A helical surface that mixes charged and oily side chains poses an awkward problem for a binder. Burying the hydrocarbon is favorable, but each charge covered along with it loses water and needs a partner in return. The site considered here, on the ATP synthase epsilon chain from Mycoplasmatota, is of this kind, and the binder is a nanobody of 114 residues. All structures and binding outcomes below are computed predictions, not measurements.

The target sequence: MEKTVKLKIITVHGIFFEDDIVSINLRTKTGGEITLLPNHAPFVSNIDVCKMKVVLPANIKKLFYIGVGLLYVENNIIRIITDDILGADNIDIERARKEQELLLAELSKIQNVKERAVFEYRLRKVINRIEVYNNKNK

The starting nanobody: QVQLVESGGGLVQVGGSLRLSCVVSGSTIENTLIGWYRQAPGKRREMVADIYSPRTTVYAGSVKGRFTISRDNAKKTSYLQMNNVKPEDTGVYYCRLLTYGEYWGQGTQVTVSS

Predicted complex (target, then binder):
């Protein structure tokens, strides 16, 4: 019997995802790319913009885009709190590619350092959404 | 993994020209932001030029009209053409790519001599 850990992803609209999983791969701001397995020691971290891969029992794989969020691991439960998450199948690729073009055009006009950082971060989010879409069947 | 390697730096006389190259591996450069920054001794790293989309470019005021940024998407390479160089152009030049994350090269030294 495969060992599992409970994954609970929570947004302002309630529970986005709740199921027993075999593993999850994501990127943290301080630790880079990590894979969490059942019975991992407790910790808390900030999630960096990334492609997030979830493996369920019977080797069922799900791919998500996640922007910013909090990651809590405790008592064989992985909790993710975020308002910026999409499953690969829910990404509107045409809108994402259009947004990328618009962000690139806007960046050419911005001189303020803080304003540029905001737009560059938005661009990074859009690129990650496109990457998740392009890799959904892998 | 994404890697950026700069080349083309060296010694150049005031008023001369130099061409820097940045080769990207592990990613395409189409529809990304790629650019050049520089750092002189004792100063903060500053933007020199950025290229967005095929032809949209932005330059620091201090280099406008003298430097030209370009890219070759097929070769995954960005170029910085430096013309009419001045002593204040001396520094380490870094390539930067903004795609899934933010990536930097290790830098190439440019020294302008009189």
């Amino acid at each position: 019997m495969e060992k599992t850990v409970k994954l609970k992803i929570i947004t302002v609209h309630g529970i986005f995802f709740e199921d027993d999983i075999v593993s999850i791969n994501l990127r943290t701001k301080t630790g880079g790319e990590i894979t969490l397995l059942p019975n991992h020691a407790p910790f808390v971290s900030n999630i960096d913009v990334c492609k997030m891969k979830v493996v369920l029992p019977a080797n069922i794989k799900k791919l998500f885009y996640i922007g910013v969020g909090l990651l809590y691991v405790e008592n064989n439960i992985i909790r993710i709190i975020t308002d910026d998450i999409l499953g690969a199948d829910n990404i509107d690729i045409e809108r994402a590619r259009k947004e990328q073009e618009l962000l690139l055009a806007e960046l050419s006009k911005i001189q303020n350092v803080k304003e540029r950082a905001v737009f560059e971060y938005r661009l990074r989010k859009v690129i990650n959404r496109i990457e998740v879409y392009n890799n959904k069947n892998k | 993994q994404v890697q950026l390697v700069e080349s083309g730096g060296g010694l150049v006389q005031v008023g001369g020209s130099l061409r820097l190259s940045c080769v990207v591996s592990g990613s395409t450069i189409e529809n990304t932001l790629i650019g050049w920054y520089r750092q002189a001794p004792g100063k903060r790293r500053e933007m020199v030029a950025d290229i967005y989309s095929p032809r949209t470019t932005v330059y620091a005021g201090s280099v406008k009209g003298r430097f030209t940024i370009s890219r070759d998407n097929a070769k995954k390479t960005s170029y910085l053409q430096m013309n009419n160089v001045k002593p204040e152009d001396t520094g380490v030049y870094y390539c930067r790519l903004l795609t899934y994350g933010e990536y930097w090269g290790q830098g190439t030294q440019v020294t302008v001599s009189s």

Residues are numbered sequentially along each chain, not by an antibody scheme. At the start, the binder's CDR1 hydrogen-bonds to target Q100 through the backbone of N31. In CDR2, Y52, T56 and V58 cover the target's L104, L107 and S108, while D50 forms a salt bridge with target R116. In CDR3, R96 pairs with target E120, L98 rests against that same glutamate, and Y100 reaches the target's R124, I127, N128 and E131.

Trial 1 combines L98F and Y100W in CDR3, and the design ranks lower. Leucine had fitted against target E120, while tyrosine lay on I127 and E131 and hydrogen-bonded through its backbone to R124 and N128. The variant has no reliable predicted pose, so its contacts cannot be read. Larger rings may crowd the helix, though either edit could be responsible.

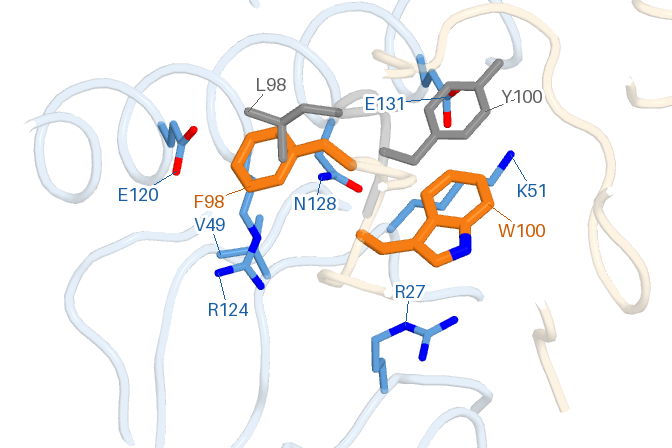
Binder edits L98F and Y100W near target E120, R124, N128 and E131, with old side chains in gray, new ones in orange and target residues in blue. Only one of the repeated predictions is pictured each time, with dashes for its possible hydrogen bonds; some don't hold up in repeat predictions, and the text doesn't count them.

Trial 2 makes Y52F in CDR2 and T99I in CDR3, for a predicted loss. Y52 had covered target L104, L107 and S108 and hydrogen-bonded to R116, whereas T99 only grazed R124 and I127. The variant cannot be placed with confidence. Phenylalanine keeps the ring but lacks the hydrogen-bonding hydroxyl, a plausible cost that cannot be separated from the effect of the isoleucine.

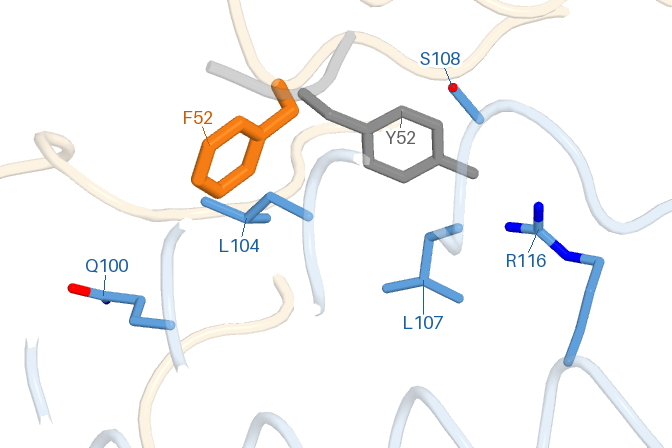
Y52F laid onto the earlier design's pose, with target L104, L107, S108 and R116.

In trial 3, T32I in CDR1 and S53E in CDR2 leave the ranking about the same. Both original residues brush target L104; the glutamate still does, while the isoleucine finds no lasting partner. Elsewhere, the binder's Y59 gains a backbone hydrogen bond to target Q111, N31 loses its bond to Q100, and D50 comes near the like-charged E120. These shifts may cancel, and the starting design is kept.

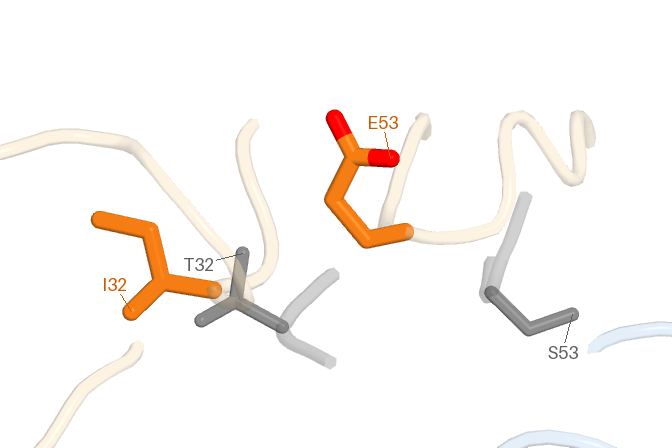
T32I and S53E, with no target residue close enough to be drawn.

Trial 4 tests E102Q in CDR3, and predicted affinity is essentially unchanged. The glutamate sat near target E120, and the neutral amide removes that pairing of like charges while making only glancing contact with R124. However, the binder's D50 now approaches E120, so one repulsion may have replaced another. The edit is not retained.

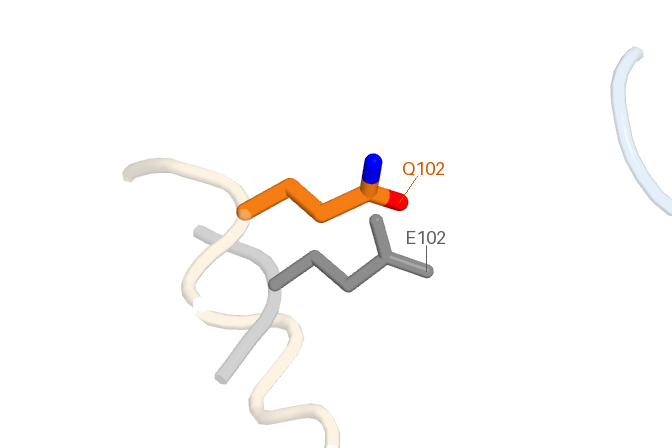
E102Q, with no target residue near enough to appear.

With N31T in CDR1, trial 5 also ranks level with the best design so far. Threonine makes the same backbone hydrogen bond to target Q100 that asparagine did. A main-chain bond can survive a side-chain exchange as long as the loop holds its shape, which probably explains the indifference. N31 stays.

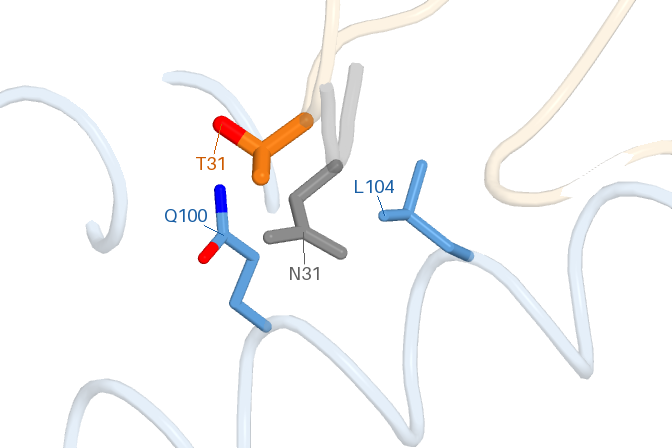
N31T beside target Q100 and L104.

Trial 6 introduces R96T in CDR3, and predicted affinity decreases. The arginine formed a salt bridge with target E120, at the price of lying near the positive R116. Threonine is short and neutral, and no dependable pose emerges with it. Because this edit stands alone, it suggests that the arginine contributes more than its proximity to R116 costs.

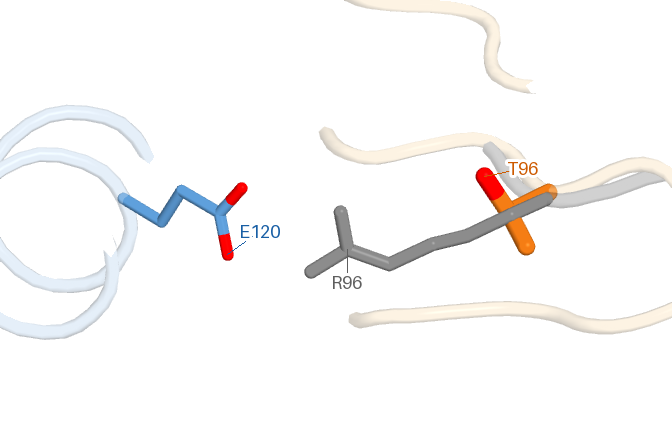
R96T laid onto the earlier design's pose, with target E120.

Trial 7 pairs D50W in CDR2 with T99L in CDR3 and ranks lower. D50 had supplied the salt bridge to target R116, while T99 lay at the margin of R124 and I127. The new arrangement is too uncertain to interpret. Replacing a small anion with a bulky indole gives up the charge pairing, a likely liability, although the leucine may also contribute.

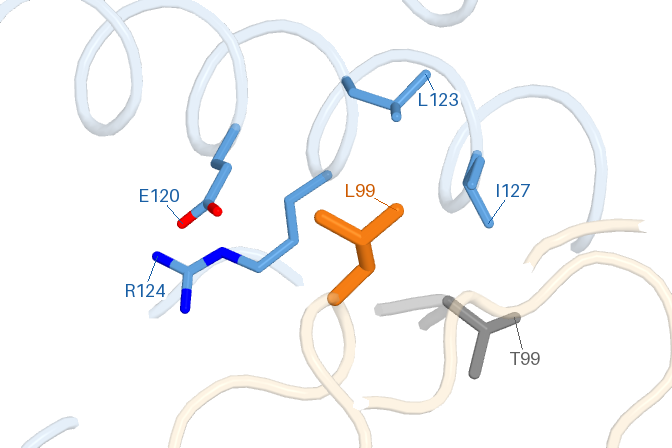
T99L near target E120, L123, R124 and I127.

Y52R in CDR2 and L98P in CDR3 bring a predicted loss in trial 8. The edits remove the ring that lay over target L104, L107 and S108 and the leucine that met E120, and the prediction settles on no trustworthy complex. Arginine would put a positive charge near target R116, and proline restricts the loop backbone. Either could account for the result.

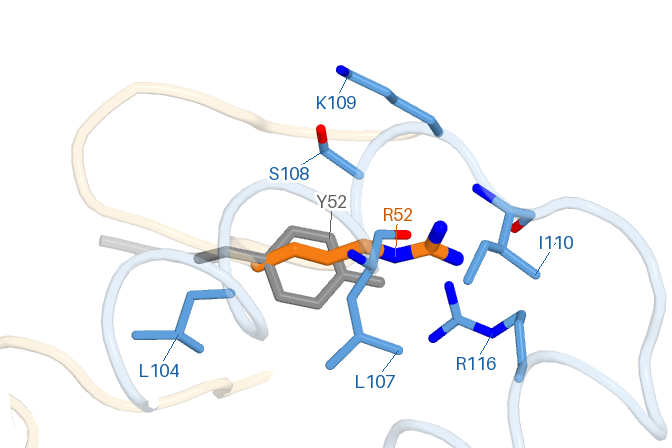
Y52R laid onto the earlier design's pose, with target residues including L104, L107, S108 and R116.

Trial 9 makes R96Q alone, and the design ranks lower. Glutamine is longer than threonine and can donate hydrogen bonds, but it cannot reproduce the salt bridge to target E120, and again the pose is unresolved. With both neutral replacements faring poorly, the reasonable inference is that this position needs arginine's charge, its reach, or both.

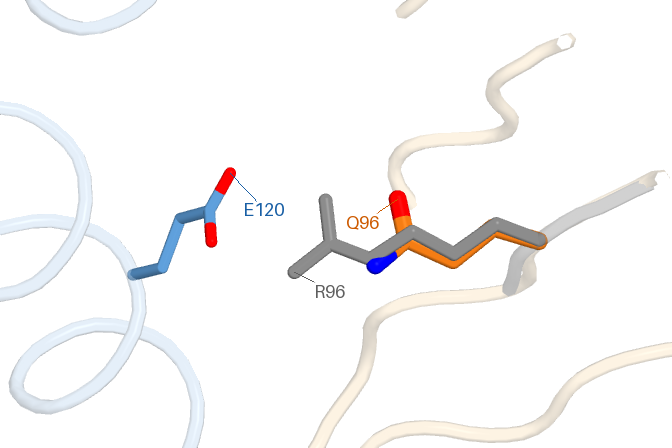
R96Q laid onto the earlier design's pose, with target E120.

Trial 10 makes T56L in CDR2, and predicted affinity increases greatly. Threonine rested against target S108, and leucine does the same, so the identity of the partner does not explain the size of the change. A longer, wholly nonpolar side chain may cover this part of the helix more closely, without a hydroxyl to desolvate. The L56 variant becomes the best design so far.

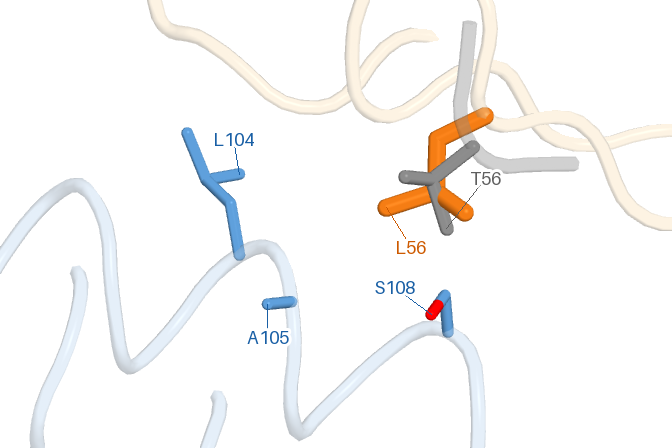
T56L beside target L104, A105 and S108.

In trial 11, L56G and Y100S together rank lower. Glycine reduces the leucine's contact with target S108 to a slight touch. Serine gives up the tyrosine's contact with I127, but stays against N128, hydrogen-bonds to E131 and makes backbone bonds to R124 and N128. The binder's E102 also leaves the vicinity of E120. Given trial 10, removal of the leucine is the likelier cause, though it is not isolated here.

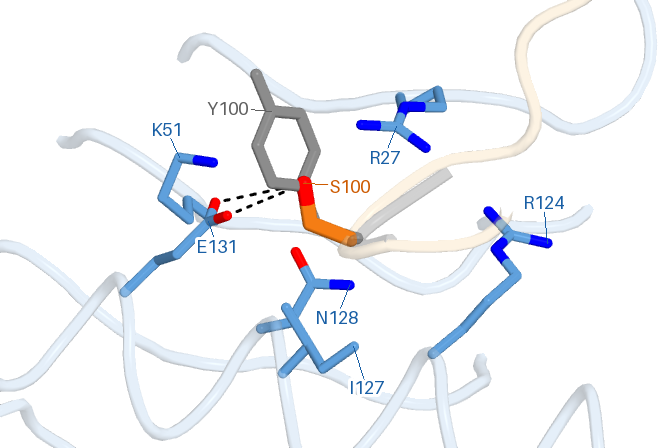
Y100S with target residues including R124, I127, N128 and E131.

Trial 12 places phenylalanine at two CDR3 positions, L98F and Y100F, and the predicted loss is large. In the best design so far, L98 lies against target E120 and R124, and Y100 against I127, N128 and E131. The variant yields no credible pose. L98F is shared with trial 1, which hints that a rigid ring fits poorly where leucine sits, but position 100 changes on both occasions.

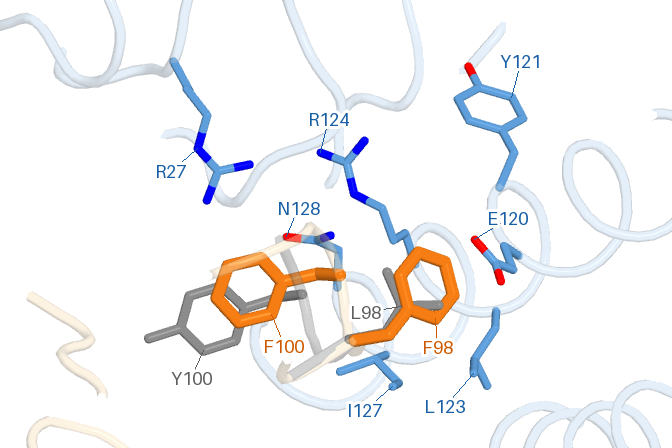
L98F and Y100F laid onto the earlier design's pose, with target residues including E120, R124, I127 and N128.

Trial 13, with V58H in CDR2 and Y103R in CDR3, ranks far lower. V58 had rested on target S108, and Y103 only skimmed R27, on a strand of the target. No firm placement is found for the variant. Histidine may be too large beside S108, or the new arginine may be repelled by R27; the trial cannot distinguish these possibilities.

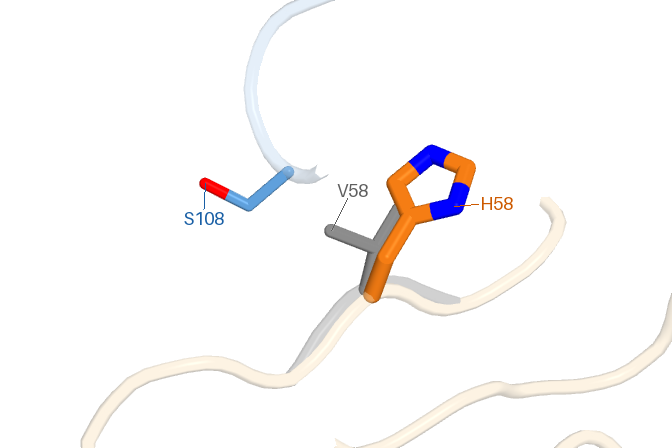
V58H laid onto the earlier design's pose, with target S108.

Trial 14 combines E30S in CDR1 with T99S in CDR3 and gives a predicted gain. Position 30 has no persistent target contact before or after, and position 99 remains at the fringe of R124 and I127. The neighboring Y100 gains a hydrogen bond to target E131 while easing off N128. The benefit may be indirect, through loop shape or the removal of a negative charge, and neither edit can claim it alone. Both are carried forward.

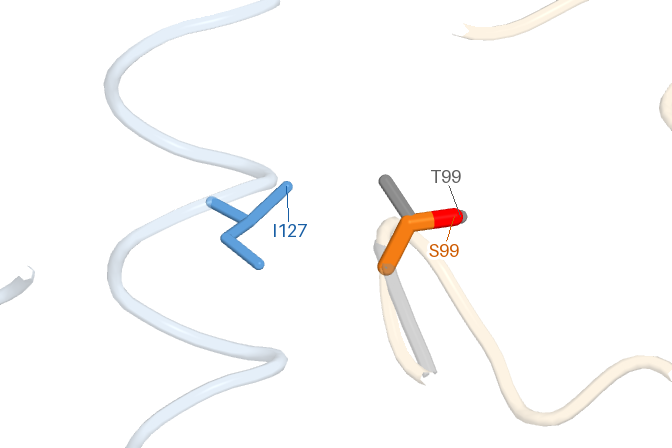
T99S next to target I127.

With N31G and Y100S in trial 15, predicted affinity increases. Glycine keeps the backbone hydrogen bond to target Q100, though the asparagine's packing there is lost. Serine preserves backbone bonds to R27, R124 and N128 while surrendering the tyrosine's contacts with I127 and E131. Lost contacts do not explain a gain, but smaller side chains may let the loops seat with less strain. Both edits enter the best design so far.

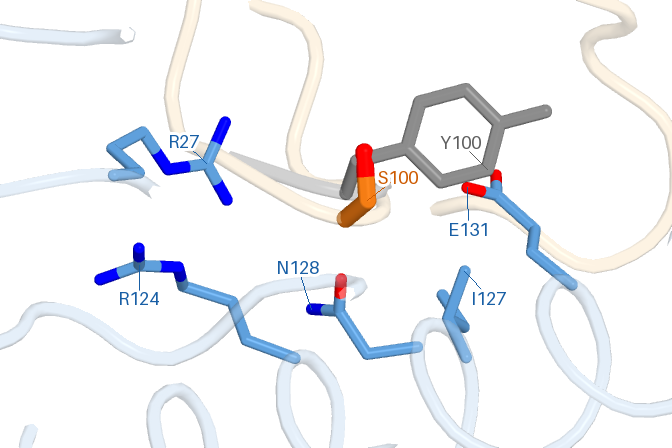
Y100S among target R27, R124, I127, N128 and E131.

Trial 16 makes L56G and S100Y, and the design ranks far lower. L56 had covered target A105 and S108, and glycine holds on to neither. Tyrosine recovers its contacts with I127 and E131 but lacks serine's backbone bond to R27, and the binder's R96 moves away from R116. Glycine at 56 has now accompanied a predicted loss with either residue at 100, which points toward the missing leucine, although tyrosine may add to the cost.

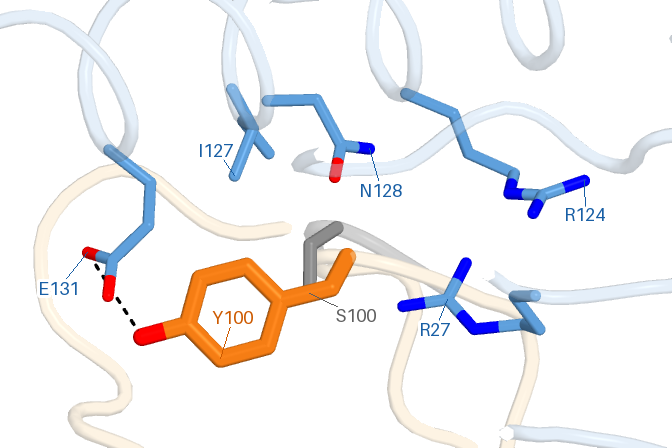
S100Y among target R27, R124, I127, N128 and E131.

In trial 17, V58D in CDR2 and G101S in CDR3 make no appreciable difference to predicted affinity. Aspartate lets go of the valine's contact with target S108, and serine, like glycine, only brushes R27 and R124. The binder's R96 is no longer close to R116. The valine contact appears dispensable, unless another change compensates for it, and neither edit is kept.

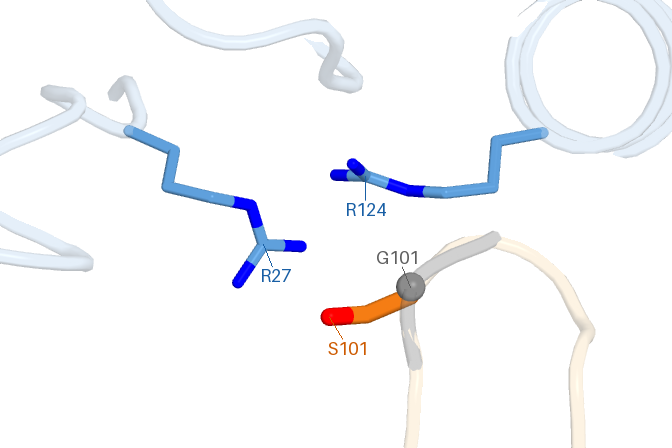
G101S near target R27 and R124.

The best design overall is the one from trial 15, carrying E30S, N31G, T56L, T99S and Y100S. It ranks far higher than the starting nanobody, and its interface is predicted with confidence.

The final sequence: QVQLVESGGGLVQVGGSLRLSCVVSGSTISGTLIGWYRQAPGKRREMVADIYSPRLTVYAGSVKGRFTISRDNAKKTSYLQMNNVKPEDTGVYYCRLLSSGEYWGQGTQVTVSS

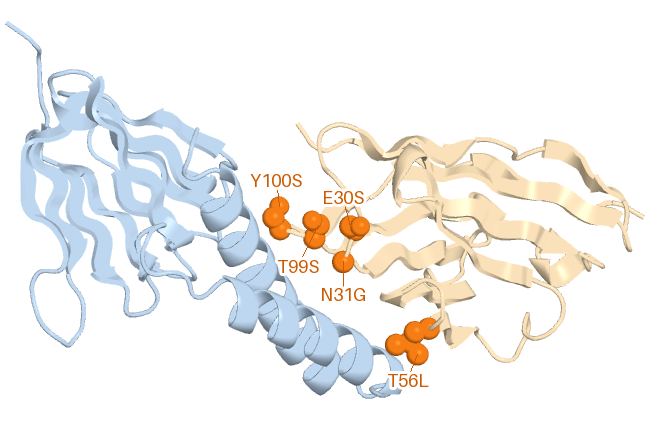
The whole final complex, with the target in pale blue, the binder in pale orange and the side chains that differ from the start as orange spheres.

For this target, the predictions favor nonpolar cover along one helical stretch and matched charges beside it. Leucine at binder position 56, over target A105 and S108, is the clearest single source of predicted gain. Next to it, Y52 lies across L104, L107 and S108 and hydrogen-bonds to R116 and the backbone of L107. Binder R96 supplies the positive partner for target E120, and D50 the negative partner for R116, while L98 fits against E120, L123 and R124. The case for R96 rests on single edits; Y52, D50 and L98 were changed only in pairs, so their importance is less certain.

Elsewhere, the predictions favor small residues that leave the main chain to make the bonds: glycine at binder position 31 facing target Q100, and serine at 100 facing R27, R124 and N128, along with serines at 30 and 99. These preferences also come from paired edits. Binder Y103 adds a hydrogen bond to R27, and neutralizing E102 brings no predicted benefit. The changes to avoid are a neutral residue at 96 and, more tentatively, glycine at 56, a ring or proline at 98, larger hydrophobic residues at 99, histidine at 58 together with arginine at 103, and the loss of D50 or Y52.